Engineer: The target is an archaeal transcription regulator PadR N-terminal domain-containing protein: MFVAMFVDIEHPHEHYKPYHHHPHHKDVEPPPLPPIRGLLSLAILCLIKQKPTYGSQVYQDLKEKFGLAAPRPLIYTLLRRLEKGGLVTSTWEIPESGPARRVYRITEEGLDILKDAAVKLREIIPLIEKIIKAIEEN

The starting antibody Fv, numbered sequentially along each chain, is: VH: QVQLVQSGAEVKKPGASVKVSCKASGYTFTFHIIHWVRQAPGQGLEWMGRILLILGIPKYAPRLQDRVTMTRDTSTSTVYMELSSLRSEDTAVYYCARQEGPSILYWGQGTTVTVSS VL: DVVMTQSPLSLPVTLGQPASISCKSSQSLVTKQGEILLNWFQQRPGQSPRRLIYEASKRTSGVPDRFSGSGSGTDFTLKISRVEAEDVGVYYCMQSLSTRRTFGQGTRLEIK

Modelled complex:
């Protein structure tokens, strides 16, 4: 039930002041937690992998398939960013009836990013489980 | 305007490591992909790998995957490429470059790494 | 890996004359949507690469129209209609069909 977490994820949240350790350290660093917009973007990319799609369909499918409700302007912003980055491409298509629509398709780069993302996400699962256990024990 | 500014030249001994930085202006928190490409003296361009900035997801050339690490720091808009167990064959100019759509458009100025005994 | 093969590797040209560089790929660079994922770069002496052409034939903004790209499938050509002194350098093709980008060996253009 992550719907409320994704409503306007850029505005109501407390400020987080990042600090940075120099990455010259030889020890293996733990995998970073993905940002919420990164997870939403992965979900959008998964939907486009399944089939070519357009923005209003992405909005509906996020709700139906992932239980995620995100503002439409955010979804269109993420789609544009995915295309500029080379993870999707789009074309205008004119159906036999109805208005022209911008249809997004995943690129080979986008497919490759999804494979690598699954590996990284799998590495984070044990950390999440440890945190949950610690919360429940207290 | 997008600009990629790399760290300065380095001289290293065999067996050491080098870490090259690439600072970007004009973007933070985006779905940009940064590629690393090197060029040995008098030779062509060799792709080393790429990293997706927002997620920190790297992919490396198979020949280098045991020795190369790519990371990023979103707070400073900087990406890093570290190459370990340096050999004389690693003497090259190292470039960062930003992907635009399926292509590569913006290149850093290059960082010369010299590996000599 | 997609193998990219350029010819010639050395190209002496008389100033003001045309030049032509060939690039061949080991597999088709055409996507199912008809996009042609072939790029051309120019590297002047002592400089970083500069993109001239993307999608086989599209000029990057600011590139003179004397540069043109053509081809599809596995065979591609970069043409310079009138070589100028500033065109001296090495030219590379690159495929962007796969994540693992590969380059041709380079063609060194020199003025005779």

Analyst: All structures and binding effects here are computed predictions, not laboratory measurements.

Engineer: The first trial is heavy-chain R50->Y/I57->E/P58->E. R50 forms salt bridges with target D112 and D116, I57 rests against D116 and A117, and P58 grazes D116. How well does the antibody bind afterward?

Analyst: Far less well, the model predicts, and it finds no reliable pose. Removing a positive charge and adding two negative ones beside an acidic helix probably creates repulsion, though the swaps aren't separated.

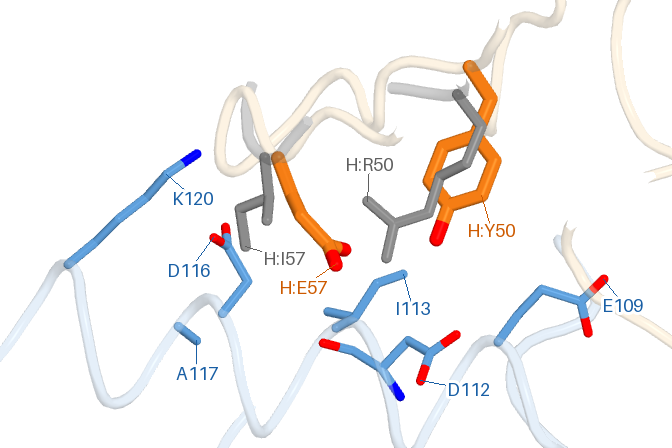
Heavy-chain R50->Y/I57->E, with old side chains in gray, new ones in orange, and target residues including D112, D116 and A117 in blue. These views use one predicted model apiece and draw its polar contacts as dashes; the text follows the consensus of the predictions, so the two can differ.

Engineer: Light-chain T99 touches target E109 and hydrogen-bonds to D112. Does T99->Y leave affinity intact?

Analyst: No, predicted affinity drops sharply, with no dependable placement on the target. Tyrosine keeps a hydroxyl, but its bulky ring probably cannot fit where threonine makes its short-range bond.

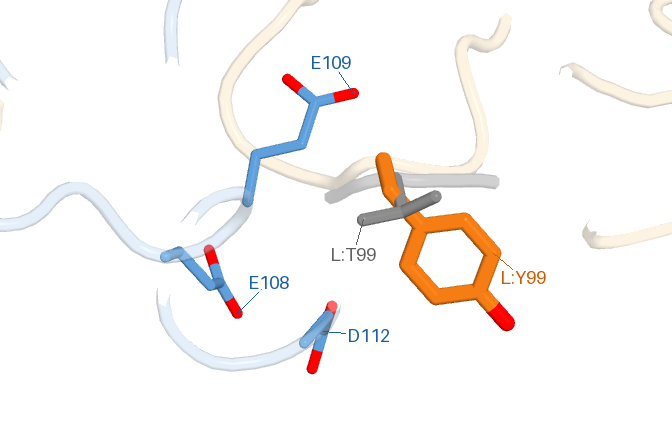
Light-chain T99->Y beside target E108, E109 and D112.

Engineer: Heavy-chain F29 brushes target R37 and R81, while heavy-chain Q99 hydrogen-bonds to target E109 and the G85 backbone. Does F29->V/Q99->Y weaken or strengthen the grip?

Analyst: It weakens the modelled grip. In a shifted pose, valine meets target R81, but tyrosine only skims K84 and E109. Losing glutamine's hydrogen bonds is a plausible cost, though either swap could contribute.

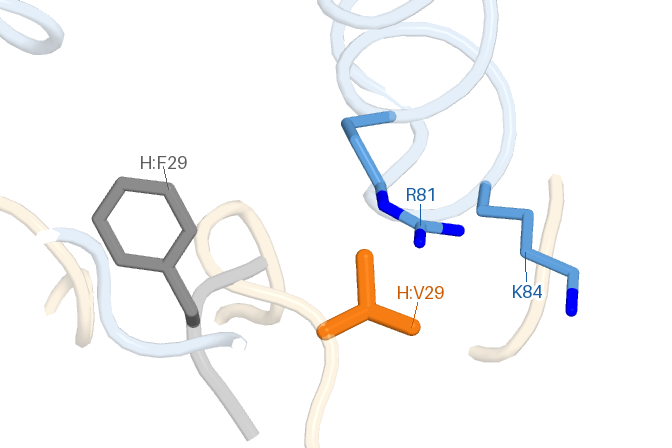
Heavy-chain F29->V near target R81 and K84, with the old binder overlaid on the new pose.

Engineer: Consider heavy-chain F29->L/R50->N/P102->Y. F29 lightly touches target R37 and R81, R50 pairs with D112 and D116, and P102 grazes G86. Is this an improvement?

Analyst: No, a large predicted regression, without a trustworthy pose. Short, neutral asparagine cannot replace arginine's salt bridges, which may be the cause, but the other swaps remain suspects.

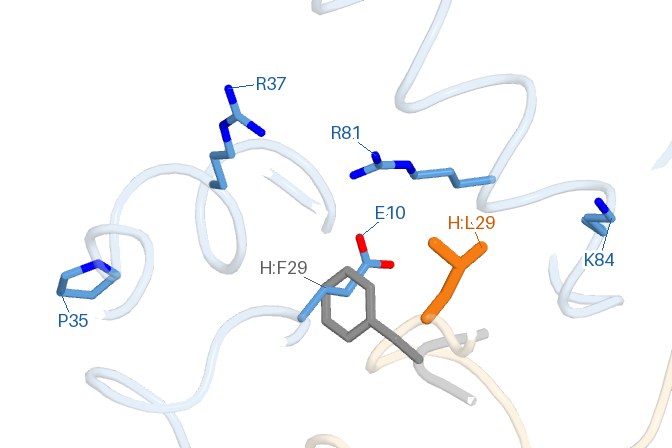
Heavy-chain F29->L with target residues including R37, R81 and K84.

Engineer: Next is heavy-chain K59->Y/light-chain T99->H. The lysine bridges to target D112 and D116, and the threonine contacts E109 and D112. Does this outperform the incumbent, still the starting design?

Analyst: No, it is predicted to underperform badly, and its placement is uncertain. It removes a charge facing the acidic helix and again puts a ring at light-chain 99. Either could be costly.

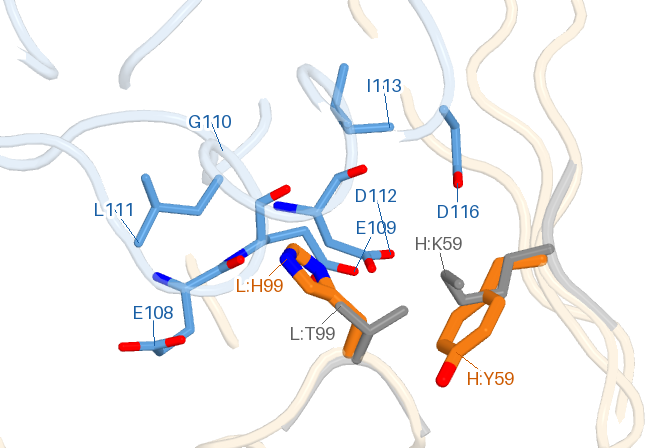
Heavy-chain K59->Y/light-chain T99->H, overlaid on the earlier pose near target E109, D112 and D116.

Engineer: Light-chain R101 forms a salt bridge with target E109. After R101->K, how well does the antibody bind?

Analyst: Better than before, by prediction, so this becomes the incumbent. Lysine keeps the bridge, the pose shifts, and heavy-chain Q99 loses its hydrogen bond to the target G85 backbone. The slimmer cation may fit more easily, but the contacts don't explain the gain.

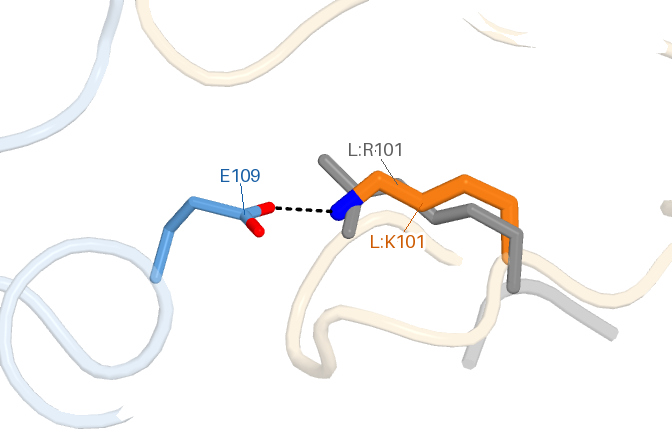
Light-chain R101->K beside target E109.

Engineer: Take heavy-chain H32->F/P102->Q with light-chain Q33->N. The histidine lies against target K84, the proline has no stable contact, and Q33 meets target R105. Is affinity unchanged?

Analyst: No, computed affinity increases, and all three swaps carry forward. Phenylalanine and asparagine keep their predecessors' partners, while heavy-chain Q102 reaches target T107. As the pose moves, light-chain E35 gains contact with target T89, and heavy-chain E100 loses a salt bridge to target K84. Broader contact around T89 and T107 may help, but no single swap can take the credit.

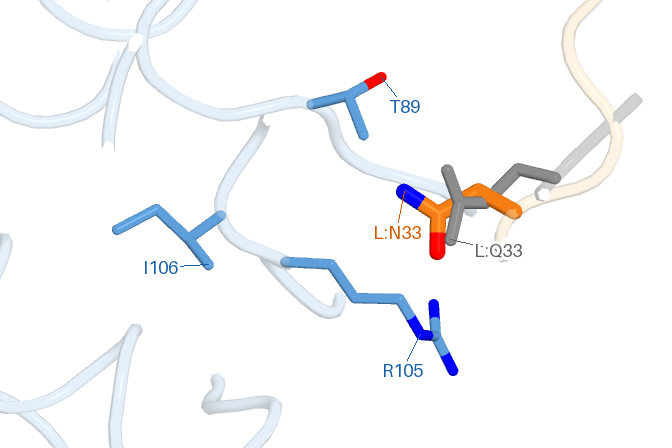
Light-chain Q33->N near target T89, R105 and I106.

Engineer: Heavy-chain F31 sits against target S41 and L82. Does F31->D loosen or tighten the grip?

Analyst: Neither, the predicted grip is essentially unchanged, so F31 stays. Aspartate forms a salt bridge with target R81, and heavy-chain F32 picks up target G85. The charge pair may offset the lost nonpolar contact.

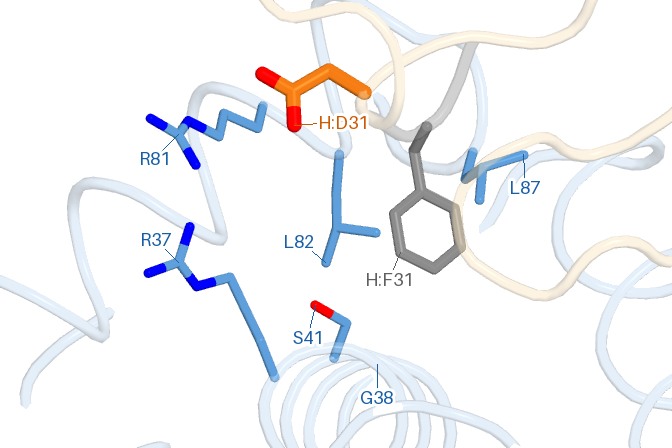
Heavy-chain F31->D with target residues including S41, R81 and L82.

Engineer: Light-chain K32 has no lasting contact with the target. Does K32->I improve binding?

Analyst: No, modelled binding is neither better nor worse, and the incumbent stands. The pose shifts, but isoleucine finds no partner either, which probably explains the indifference.

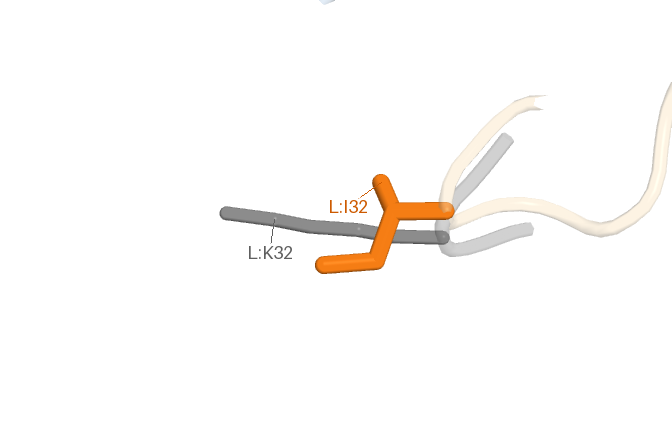
Light-chain K32->I, with no target residue close enough to draw.

Engineer: Now heavy-chain F29->N/G101->S with light-chain K101->V. F29 currently lacks a steady partner, G101 shares a backbone hydrogen bond with target K84, and K101 bridges to target E109. Does this outperform the incumbent?

Analyst: No, it underperforms in the prediction. Asparagine touches target R81 and serine keeps the backbone bond, but valine loses E109. In the altered pose, light-chain T99 also loses its packing against target E109 and its bond to D112. Disruption of this light-chain anchor is the likeliest cause, though it isn't isolated.

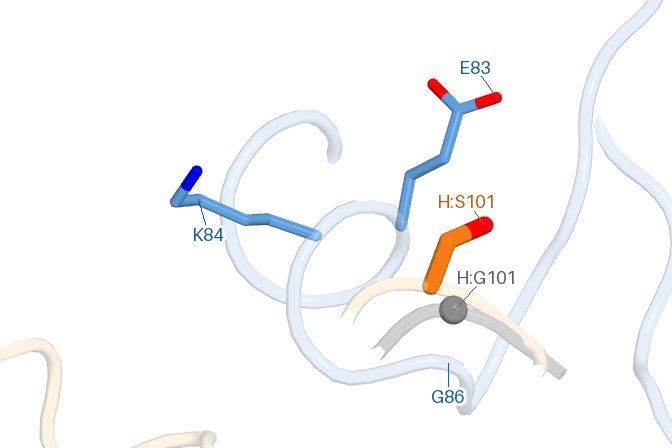
Heavy-chain G101->S near target E83, K84 and G86.

Engineer: Heavy-chain P58 just reaches target D116, and light-chain T31 makes no consistent contact. After P58->T/T31->S, how well does the antibody bind?

Analyst: It is expected to bind better, and both swaps join the incumbent. Neither new residue adds a contact itself. However, the pose shifts, heavy-chain I57 settles against target I113, and light-chain N33 hydrogen-bonds to the target I106 backbone. The benefit is probably indirect, through the positioning of neighboring loop residues.

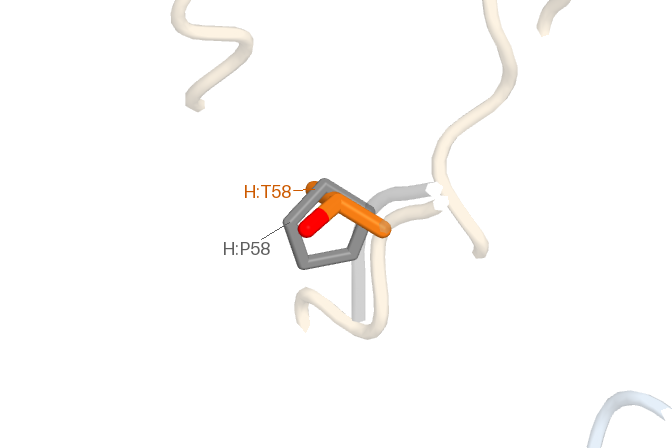
Heavy-chain P58->T, with the old binder overlaid on the new pose and no target residue close enough to draw.

Engineer: What about heavy-chain F29->L/R50->F/G101->S? F29 now leans on target R81, R50 bridges to E109, D112 and D116, and G101 bonds to the K84 backbone. Does affinity stay intact?

Analyst: No, predicted affinity drops, so the incumbent holds. Leucine loses target R81, serine retains the backbone bond, and phenylalanine meets I113 in a shifted pose. That hydrophobic contact probably cannot repay the lost salt bridges. Every variant lacking heavy-chain R50 so far fares worse, although each carries other swaps.

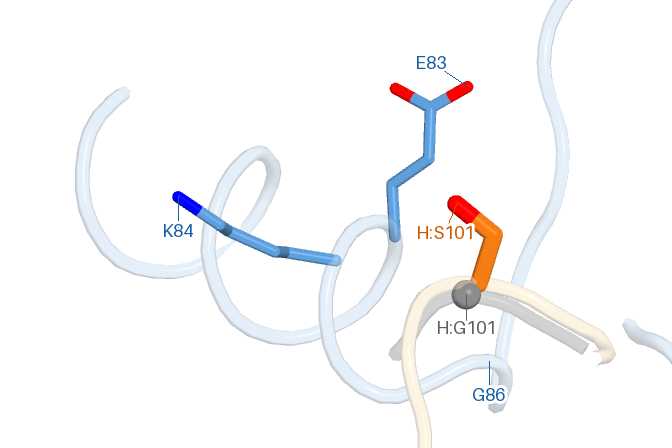
Heavy-chain G101->S alongside target E83, K84 and G86.

Engineer: Another trial combines heavy-chain L55->F/G101->R with light-chain E35->I. L55 covers target G38 and L42, G101 bonds to the K84 backbone, and E35 hydrogen-bonds to T89. Is the grip weaker or stronger?

Analyst: Neither, the computed grip is about the same, and the swaps aren't kept. Phenylalanine extends to target P34, arginine keeps the backbone bond while lying along K84, and isoleucine touches T89 without the hydrogen bond. The pose moves, bringing light-chain K32 to target E108 and L111 but parting heavy-chain I57 from target I113. Gains and losses may cancel.

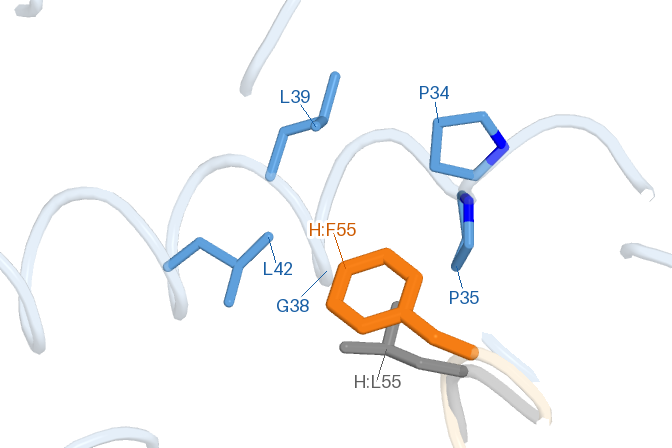
Heavy-chain L55->F near target P34, G38 and L42, with the old binder overlaid on the new pose.

Engineer: Heavy-chain F29 rests on target R81. Is F29->M an improvement?

Analyst: No, predicted binding is neither better nor worse, so F29 remains. The pose shifts and methionine only brushes target E10 and R81, suggesting that the ring's contact is dispensable.

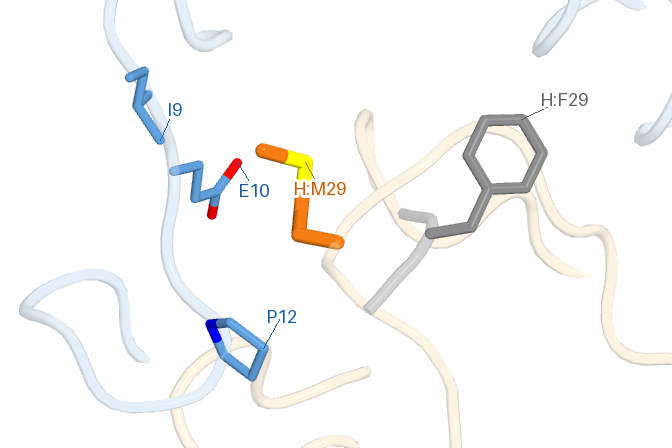
Heavy-chain F29->M near target I9, E10 and P12, with the old binder overlaid on the new pose.

Engineer: Which design is best overall?

Analyst: The one carrying heavy-chain H32->F/P58->T/P102->Q and light-chain T31->S/Q33->N/R101->K. It is predicted to bind far better than the start, with a confidently modelled interface: VH: QVQLVQSGAEVKKPGASVKVSCKASGYTFTFFIIHWVRQAPGQGLEWMGRILLILGITKYAPRLQDRVTMTRDTSTSTVYMELSSLRSEDTAVYYCARQEGQSILYWGQGTTVTVSS VL: DVVMTQSPLSLPVTLGQPASISCKSSQSLVSKNGEILLNWFQQRPGQSPRRLIYEASKRTSGVPDRFSGSGSGTDFTLKISRVEAEDVGVYYCMQSLSTRKTFGQGTRLEIK

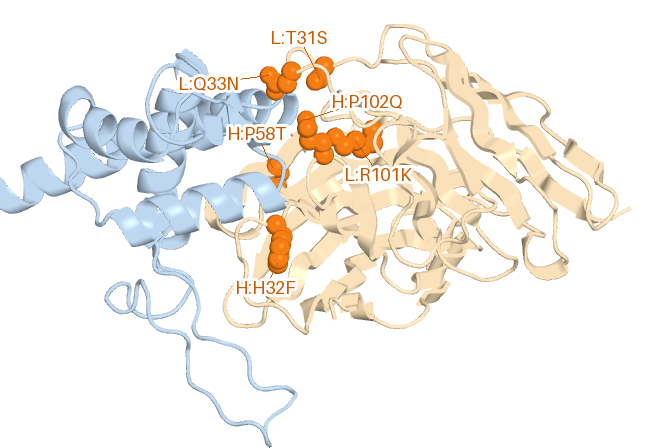
The final complex, with the target in pale blue, the binder in pale orange, and side chains that differ from the start as orange spheres.

Engineer: What does this target want from a binder?

Analyst: The predictions favor positive charges facing target E109, D112 and D116, supplied by heavy-chain R50 and K59 and light-chain K101, where lysine beats arginine. Beside them, light-chain 99 suits a small hydrogen-bonding side chain like threonine.

Nonpolar residues surround that charged core. Heavy-chain I33, L52 and I57 gather on target I113, and heavy-chain L55 covers target G38 and L42. Heavy-chain F31 lies against target R81 and L82, though aspartate serves about equally there.

Polar contacts complete the site. Light-chain N33 and E35 hydrogen-bond to target I106 and T89 respectively, and heavy-chain Q102 meets target T107. Heavy-chain 101 holds target K84 through a backbone bond that survives with glycine, serine or arginine.

The predictions argue against rings at light-chain 99 and, on the evidence of combined swaps, against adding acids beside the target's acidic helix or removing the positive charges that face it.